User: The target is Killer suppression protein HigA, from Alphaproteobacteria.

Target sequence: MELSFANAAIEKLCSNEREMKRRYGNDGARKLKTRLSELDAADRVGDLAAGNPHQLTGDLAGQYSLRLNGGNRLILAPVPPVPRAEDGSIAWAMVEHVMIMEIGDYHD

Starting nanobody, numbered sequentially: EVQLVESGGGLVQAGGSLRLFCAASGFTDNDDAFAWLRQAPGKRREWVALINYKGKTFYADSVKDRFTISRDNAKNTVSLQMNSLKPEDTAIYFCARVLDRGRFLWGQGTQVTVSS

In silico complex, binder last:
């Protein structure tokens, strides 16, 4: 699917393996690259299987999570057009465009 | 203090136009994405338009070709030009800026009412 980035720093991190290794170590960089490749290959969010894909609640309601190594997460927001379920909620399984919002521990 | 302030809302007849503005005060970084969302009575808040830090724009299907999001980094403003307005566009419109750790900063909202 098409990927967008919240800011230049996130985009640079996602395109630079050395920076990934610096921030997350070898295993973290490998896991992040795998998640990015799975996102790129998938047609829609509903096609994702690895990383315990799920919707977020609370302050991050309306966003989506994929697990990396340890407590680190890849946090996604939908990019318009955003498909909606009958109850008006986001139909995440049908989302085809996501923005990478954060890469890290979303609890800290 | 960082704030977003929306303006330009009002009452307009169907087929008319409005331009909304979002002023970003207290900001020191212009590398973020911005969005407009709206919430109609009894409905969930929905995405209307987004502009990324490189200036690429994205729109809901319901507003595509009628609405235009733009940004002026020199003035720290984001705007939404709304043309060919329909009663279904009636909502409170919110400006949002992407923050660190996947959070959004929201403005207070501005009411847009489109009469038939």
């Amino acid at each position: 699917m098409e990927l967008s980035f919240a800011n230049a720093a996130i985009e640079k991190l996602c395109s630079n393996e050395r920076e990934m290794k610096r921030r997350y170590g070898n295993d973290g960089a490998r896991k992040l690259k795998t998640r990015l490749s799975e996102l790129d290959a998938a047609d829609r969010v509903g096609d994702l299987a690895a990383g315990n894909p799920h919707q977020l609640t609370g302050d991050l309601a309306g966003q989506y999570s994929l697990r990396l190594n340890g407590g680190n997460r890849l946090i996604l927001a939908p990019v318009p057009p955003v498909p909606r379920a009958e109850d008006g909620s986001i139909a995440w399984a049908m989302v085809e465009h996501v923005m990478i919002m954060e890469i890290g521990d979303y609890h800290d | 203090e960082v704030q977003l302030v929306e303006s330009g809302g009002g009452l307009v007849q169907a087929g008319g136009s409005l331009r909304l503005f979002c002023a970003a005060s207290g900001f020191t970084d212009n590398d973020d994405a911005f969005a407009w969302l709206r919430q109609a009575p009894g409905k969930r808040r929905e995405w209307v338009a987004l502009i990324n830090y490189k200036g690429k724009t994205f729109y809901a299907d319901s507003v595509k070709d009628r609405f235009t999001i733009s940004r002026d980094n020199a003035k720290n403003t984001v705007s939404l030009q709304m043309n060919s307005l329909k009663p279904e566009d009636t909502a409170i419109y919110f400006c949002a800026r992407v923050l660190d750790r996947g959070r959004f900063l929201w403005g207070q909202g501005t009411q847009v009412t489109v009469s038939s």

Expert: Every structure and effect described here is computed, not measured.

User: What happens with Y53K, D100E and G102T in the nanobody?

Expert: They bring a large predicted loss. Originally, Y53 in CDR2 lies against the target's N7, A8 and E11 and hydrogen-bonds to E11. In CDR3, G102's backbone bonds to target Q63, while D100 only grazes target E102. The mutant has no reliable placement, so the cause is unclear.

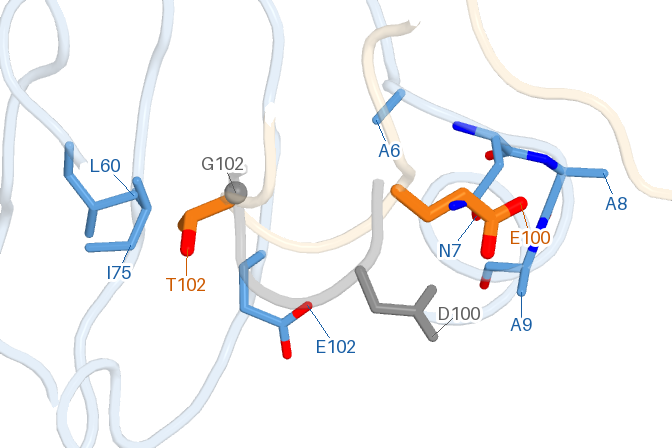
G102T and D100E overlaid on the earlier pose near target L60, I75 and E102, with old side chains gray, new ones orange and target residues blue. Here and below, any dashes link polar atoms that lie close in one sampled model; the text counts only contacts that most of the models share.

User: And F58S alone?

Expert: Predicted affinity decreases. F58 in CDR2 covers the target's V79 and P80. Serine probably offers too little nonpolar surface in this background, and the pose becomes uncertain.

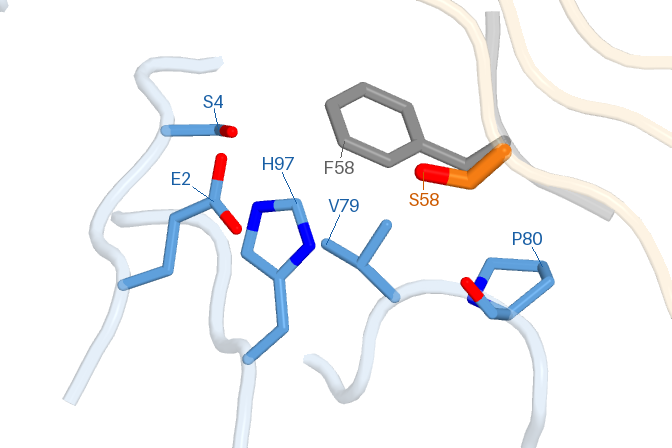
F58S beside target V79 and P80.

User: How about Y53S, G102N and F104Y?

Expert: The modelled interface deteriorates sharply, leaving no dependable pose. Serine removes the ring at 53, asparagine restricts the backbone that meets target Q63, and tyrosine adds a hydroxyl to CDR3's F104, which rests on target M101. Any could contribute.

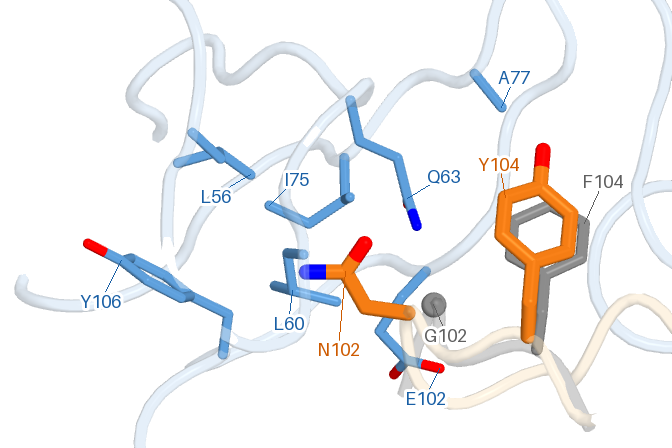
G102N and F104Y overlaid on the earlier pose near target Q63, A77 and E102.

User: What do L50V, Y59F and R101N do?

Expert: They are expected to reduce affinity greatly. L50 in CDR2 spans the target's P80 and M99, which valine may be too short to do. Y59 only brushes target P80 and P81, and R101's backbone bonds to target E102. No trustworthy new contacts emerge.

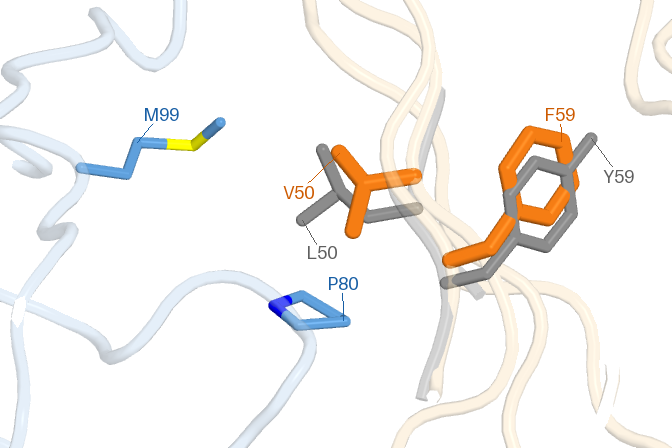
L50V and Y59F near target P80 and M99.

User: Suppose R101N comes with Y53T and Y59H?

Expert: This is expected to be a much weaker binder. Threonine cannot reproduce Y53's broad contact with target N7, A8 and E11, a plausible cause, though the uncertain pose leaves all three mutations suspect.

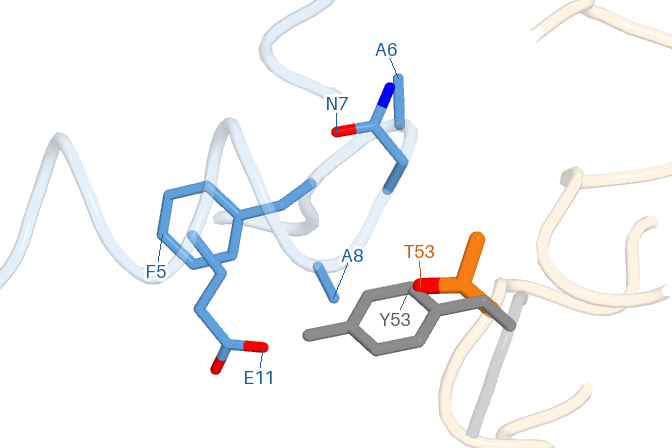
Y53T overlaid on the earlier pose near target N7, A8 and E11.

User: What about D31M, A33M and K54Y?

Expert: Predicted affinity falls steeply, and the nanobody is not placed convincingly. In CDR1, D31 skims target residues A6 to A8, and A33 sits against target M99, where methionine may crowd it. K54Y also removes the charge behind a salt bridge to target E11.

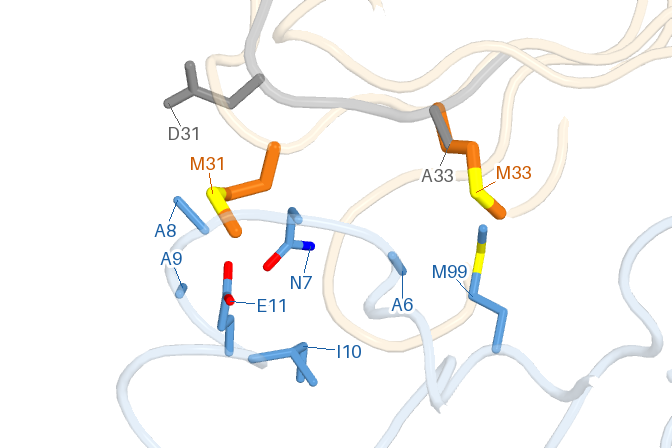
A33M and D31M overlaid on the earlier pose near target A6, A8 and M99.

User: And K54P, Y59A and F104N?

Expert: The predicted loss is large, with no credible pose. Proline cannot pair with target E11 as K54 does, and polar asparagine is a poor substitute for F104 against target M101. Y59 has little contact to lose.

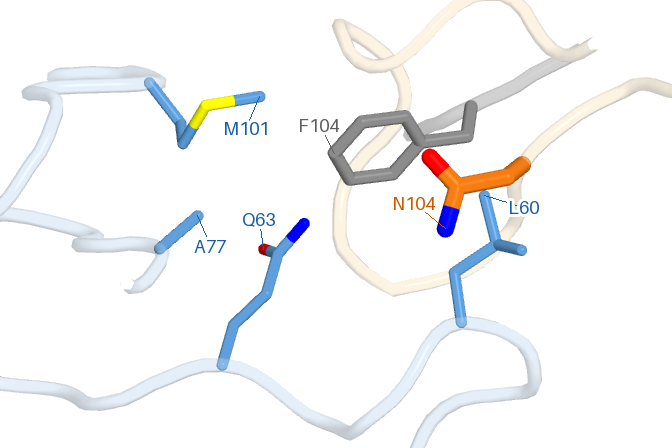
F104N near target A77 and M101.

User: How do D32Y, Y53F and F58S fare?

Expert: The modelled interface improves, making this the incumbent. D32 hardly reaches target A6, whereas Y32 rests on target N7. F53 gives up the hydrogen bond to target E11 but extends its packing to target F5 and A6. S58 keeps only target P80. Since F58S alone is a predicted loss, one or both new aromatics probably compensate.

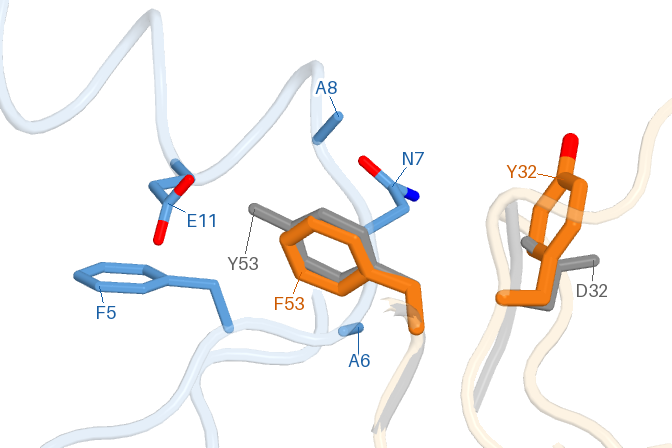
Y53F and D32Y beside target F5, A6, N7, A8 and E11.

User: From there, F53P, K56T and F104D?

Expert: Predicted affinity decreases greatly, and the pose is unresolved. These mutations remove F53's aromatic ring, break K56's salt bridge to target E2, and put a charge where F104 meets the target's nonpolar A77 and M101.

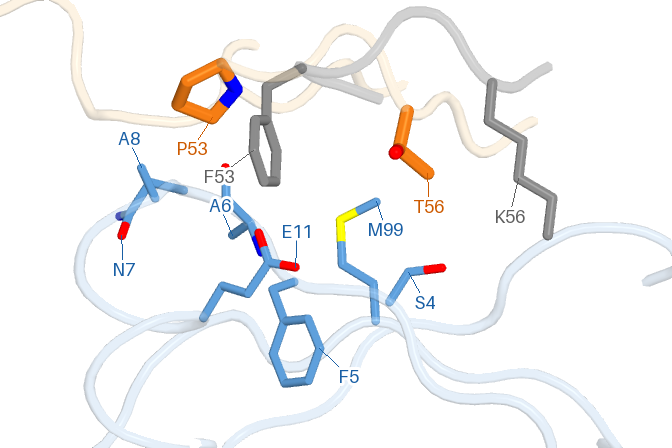
F53P and K56T near target S4, F5, N7 and E11.

User: What about A33M, L50V and S58T?

Expert: A much weaker binder is expected, with no reliable pose. A33 has a backbone bond to target A6 and, like L50, touches target M99; L50 and S58 both meet target P80. Resizing these side chains may spoil a close fit.

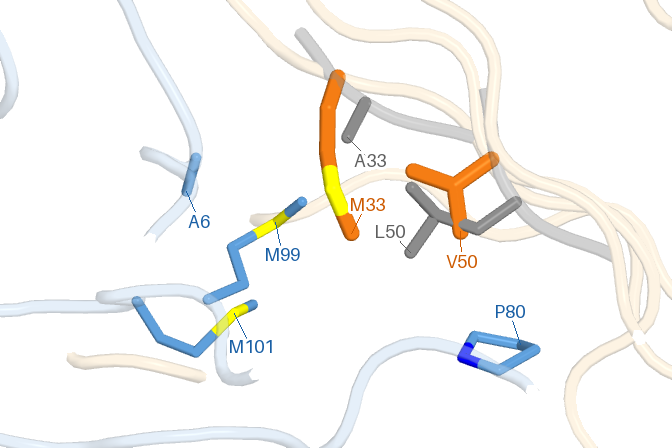
A33M and L50V near target A6, P80 and M99.

User: And L99M by itself?

Expert: It gives a predicted gain and is carried forward. Neither leucine nor methionine at this CDR3 position touches the target consistently, so the contacts do not explain the result.

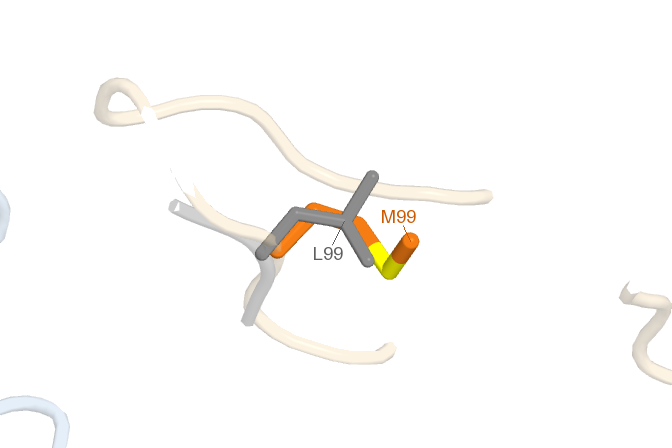
L99M, with no target residue close enough to draw.

User: What follows from N52T, V98A and R101G?

Expert: Predicted affinity increases, and all three join the incumbent. T52 grazes target S4, where N52 had no steady partner. V98's contact with target M101 gives way to A98's with target A6. R101 by now only brushes target L60 and E102, while G101 makes a backbone bond to E102.

Elsewhere, D31's bond to target A8 becomes backbone-to-backbone, A33 packs against target A6 as F53 leaves it, and F104 reaches target M99. Smaller CDR3 residues may let the loop settle, but no single mutation can be credited.

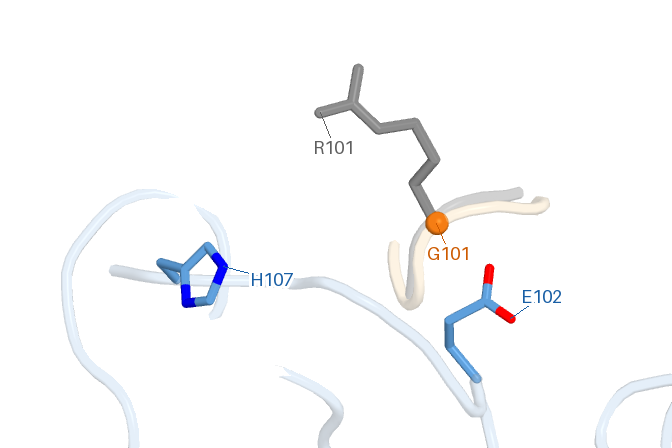
R101G near target E102 and H107.

User: What does F53L do?

Expert: The modelled interface deteriorates badly. Leucine keeps target N7 and A8 but loses F5 and E11, and the framework's R44 loses its bond to target D87's backbone. Being hydrophobic seems insufficient here; the patch appears to need a broad, flat ring.

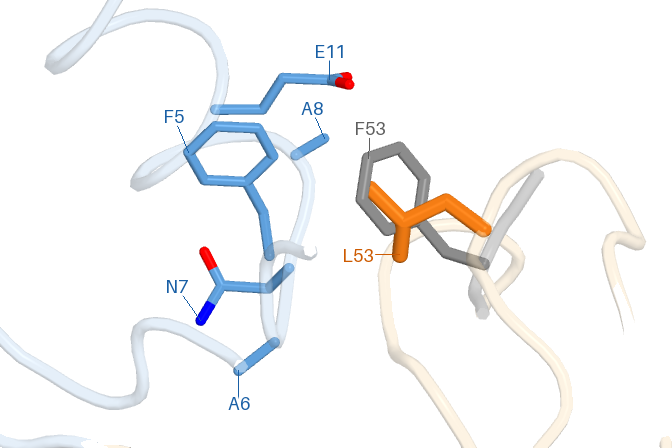
F53L beside target F5, N7, A8 and E11.

User: And L50G, S58K and G102L?

Expert: They are expected to reduce affinity sharply. Glycine strips away L50's packing on target P80 and M99, lysine brings a charge beside P80, and leucine adds bulk where G102 bonds to target Q63. The pose is too uncertain to apportion blame.

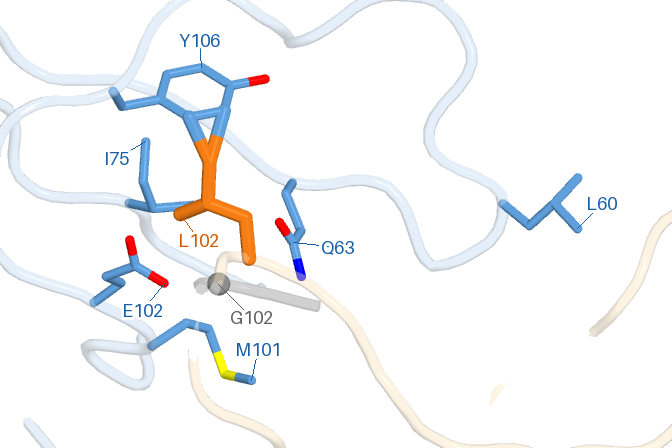
G102L near target L60, Q63 and E102.

User: How about S58R?

Expert: Predicted affinity is essentially unchanged, so the incumbent stays. Arginine keeps target P80, adds V79 and forms a salt bridge with target E2. However, the framework's E46 loses its bridge to target R84, possibly cancelling the benefit.

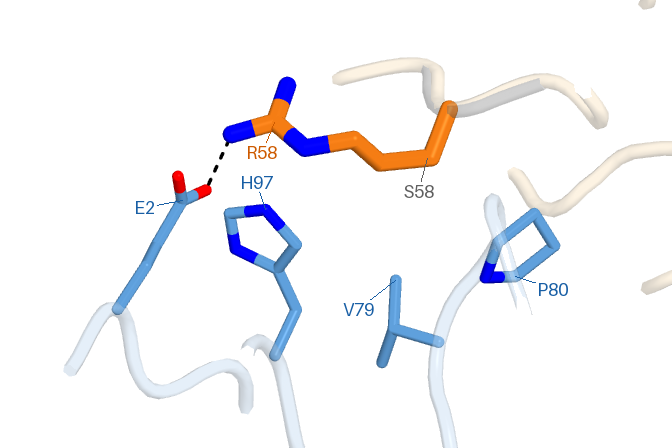
S58R beside target E2, V79 and P80.

User: And F104M?

Expert: That is a predicted loss. Phenylalanine covers target A77, M99 and M101, while methionine holds only M101, and E46's bridge to target R84 disappears. The wider ring probably fills this surface better.

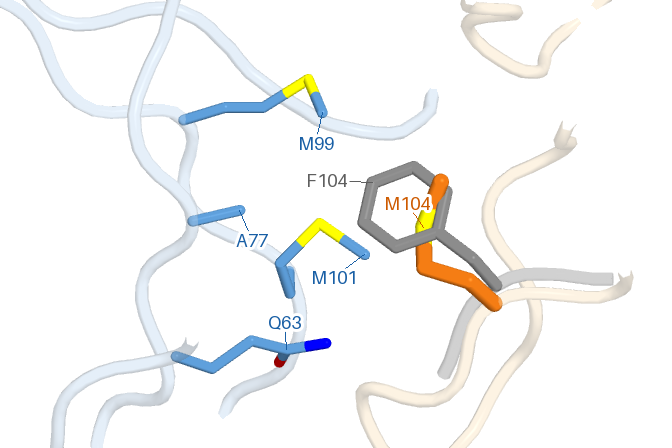
F104M beside target A77, M99 and M101.

User: What happens with D31E, L50F and D100S?

Expert: This design is expected to be a weaker binder. E31 preserves the contacts with target A8, and S100, like D100, is peripheral. F50 adds target V79, but S58 loses target P80 and F104 loses target M99. The bulkier ring may displace its neighbours, though it is not tested alone.

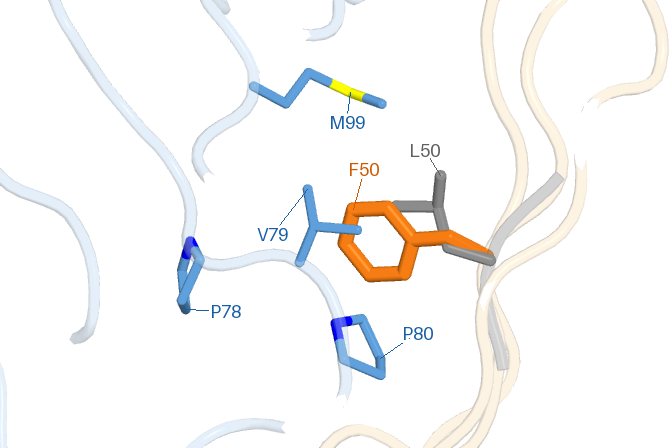
L50F near target V79, P80 and M99.

User: And Y32Q, K54Y and Y59W?

Expert: Predicted affinity drops substantially. Q32 still meets target N7, but Y54 merely leans on target E11, without the salt bridge, and W59 loses Y59's faint contact with target P80 and P81. W47 also comes off target P80, and A98 off target A6. The missing charge pair is one plausible contributor.

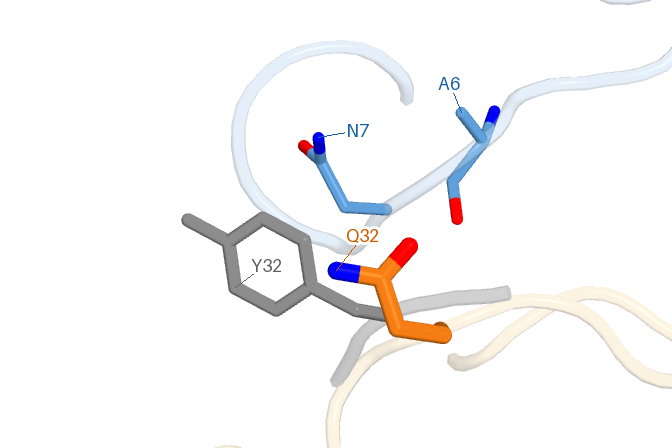
Y32Q beside target A6 and N7.

User: Which design is best overall, and what does this target want?

Expert: The best carries D32Y, N52T, Y53F, F58S, V98A, L99M and R101G, a large predicted gain over the start with a confidently modelled interface.

Its sequence: EVQLVESGGGLVQAGGSLRLFCAASGFTDNDYAFAWLRQAPGKRREWVALITFKGKTSYADSVKDRFTISRDNAKNTVSLQMNSLKPEDTAIYFCARAMDGGRFLWGQGTQVTVSS

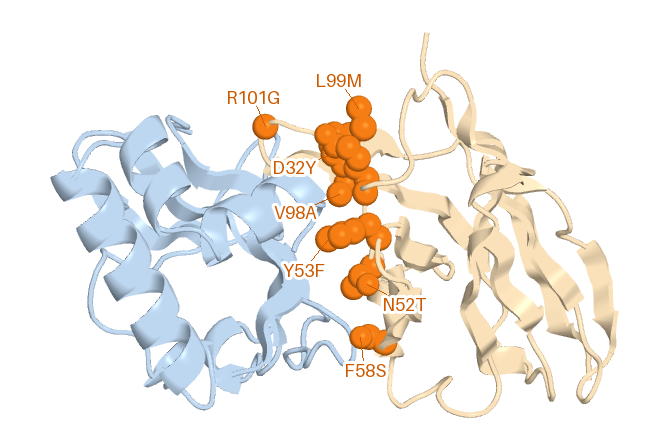
The final complex, with the target pale blue, the nanobody pale orange and side chains that differ from the start as orange spheres.

The predictions favor aromatic rings at nanobody position 53, against target F5, N7, A8 and E11, and at 104, against target A77, M99 and M101. L50 and W47 supply nonpolar packing around target P80, and Y32 rests on target N7. They also favor M99 in the nanobody, for reasons the contacts leave unexplained.

Backbone bonds join D31 and A33 to target A8 and A6, and G101 and G102 to target E102 and Q63. Small residues appear to suit 33, 98, 101 and 102, although that evidence comes from combined mutations. The favored charge pairs are K54 with target E11, K56 with target E2, R44 with target D87, and E46 with target R84. Position 58 accepts serine or arginine in the improved background.

The predictions argue most directly against giving up the rings at 53 and 104, and more tentatively against resizing L50, enlarging A33 or G102, or removing K54's charge.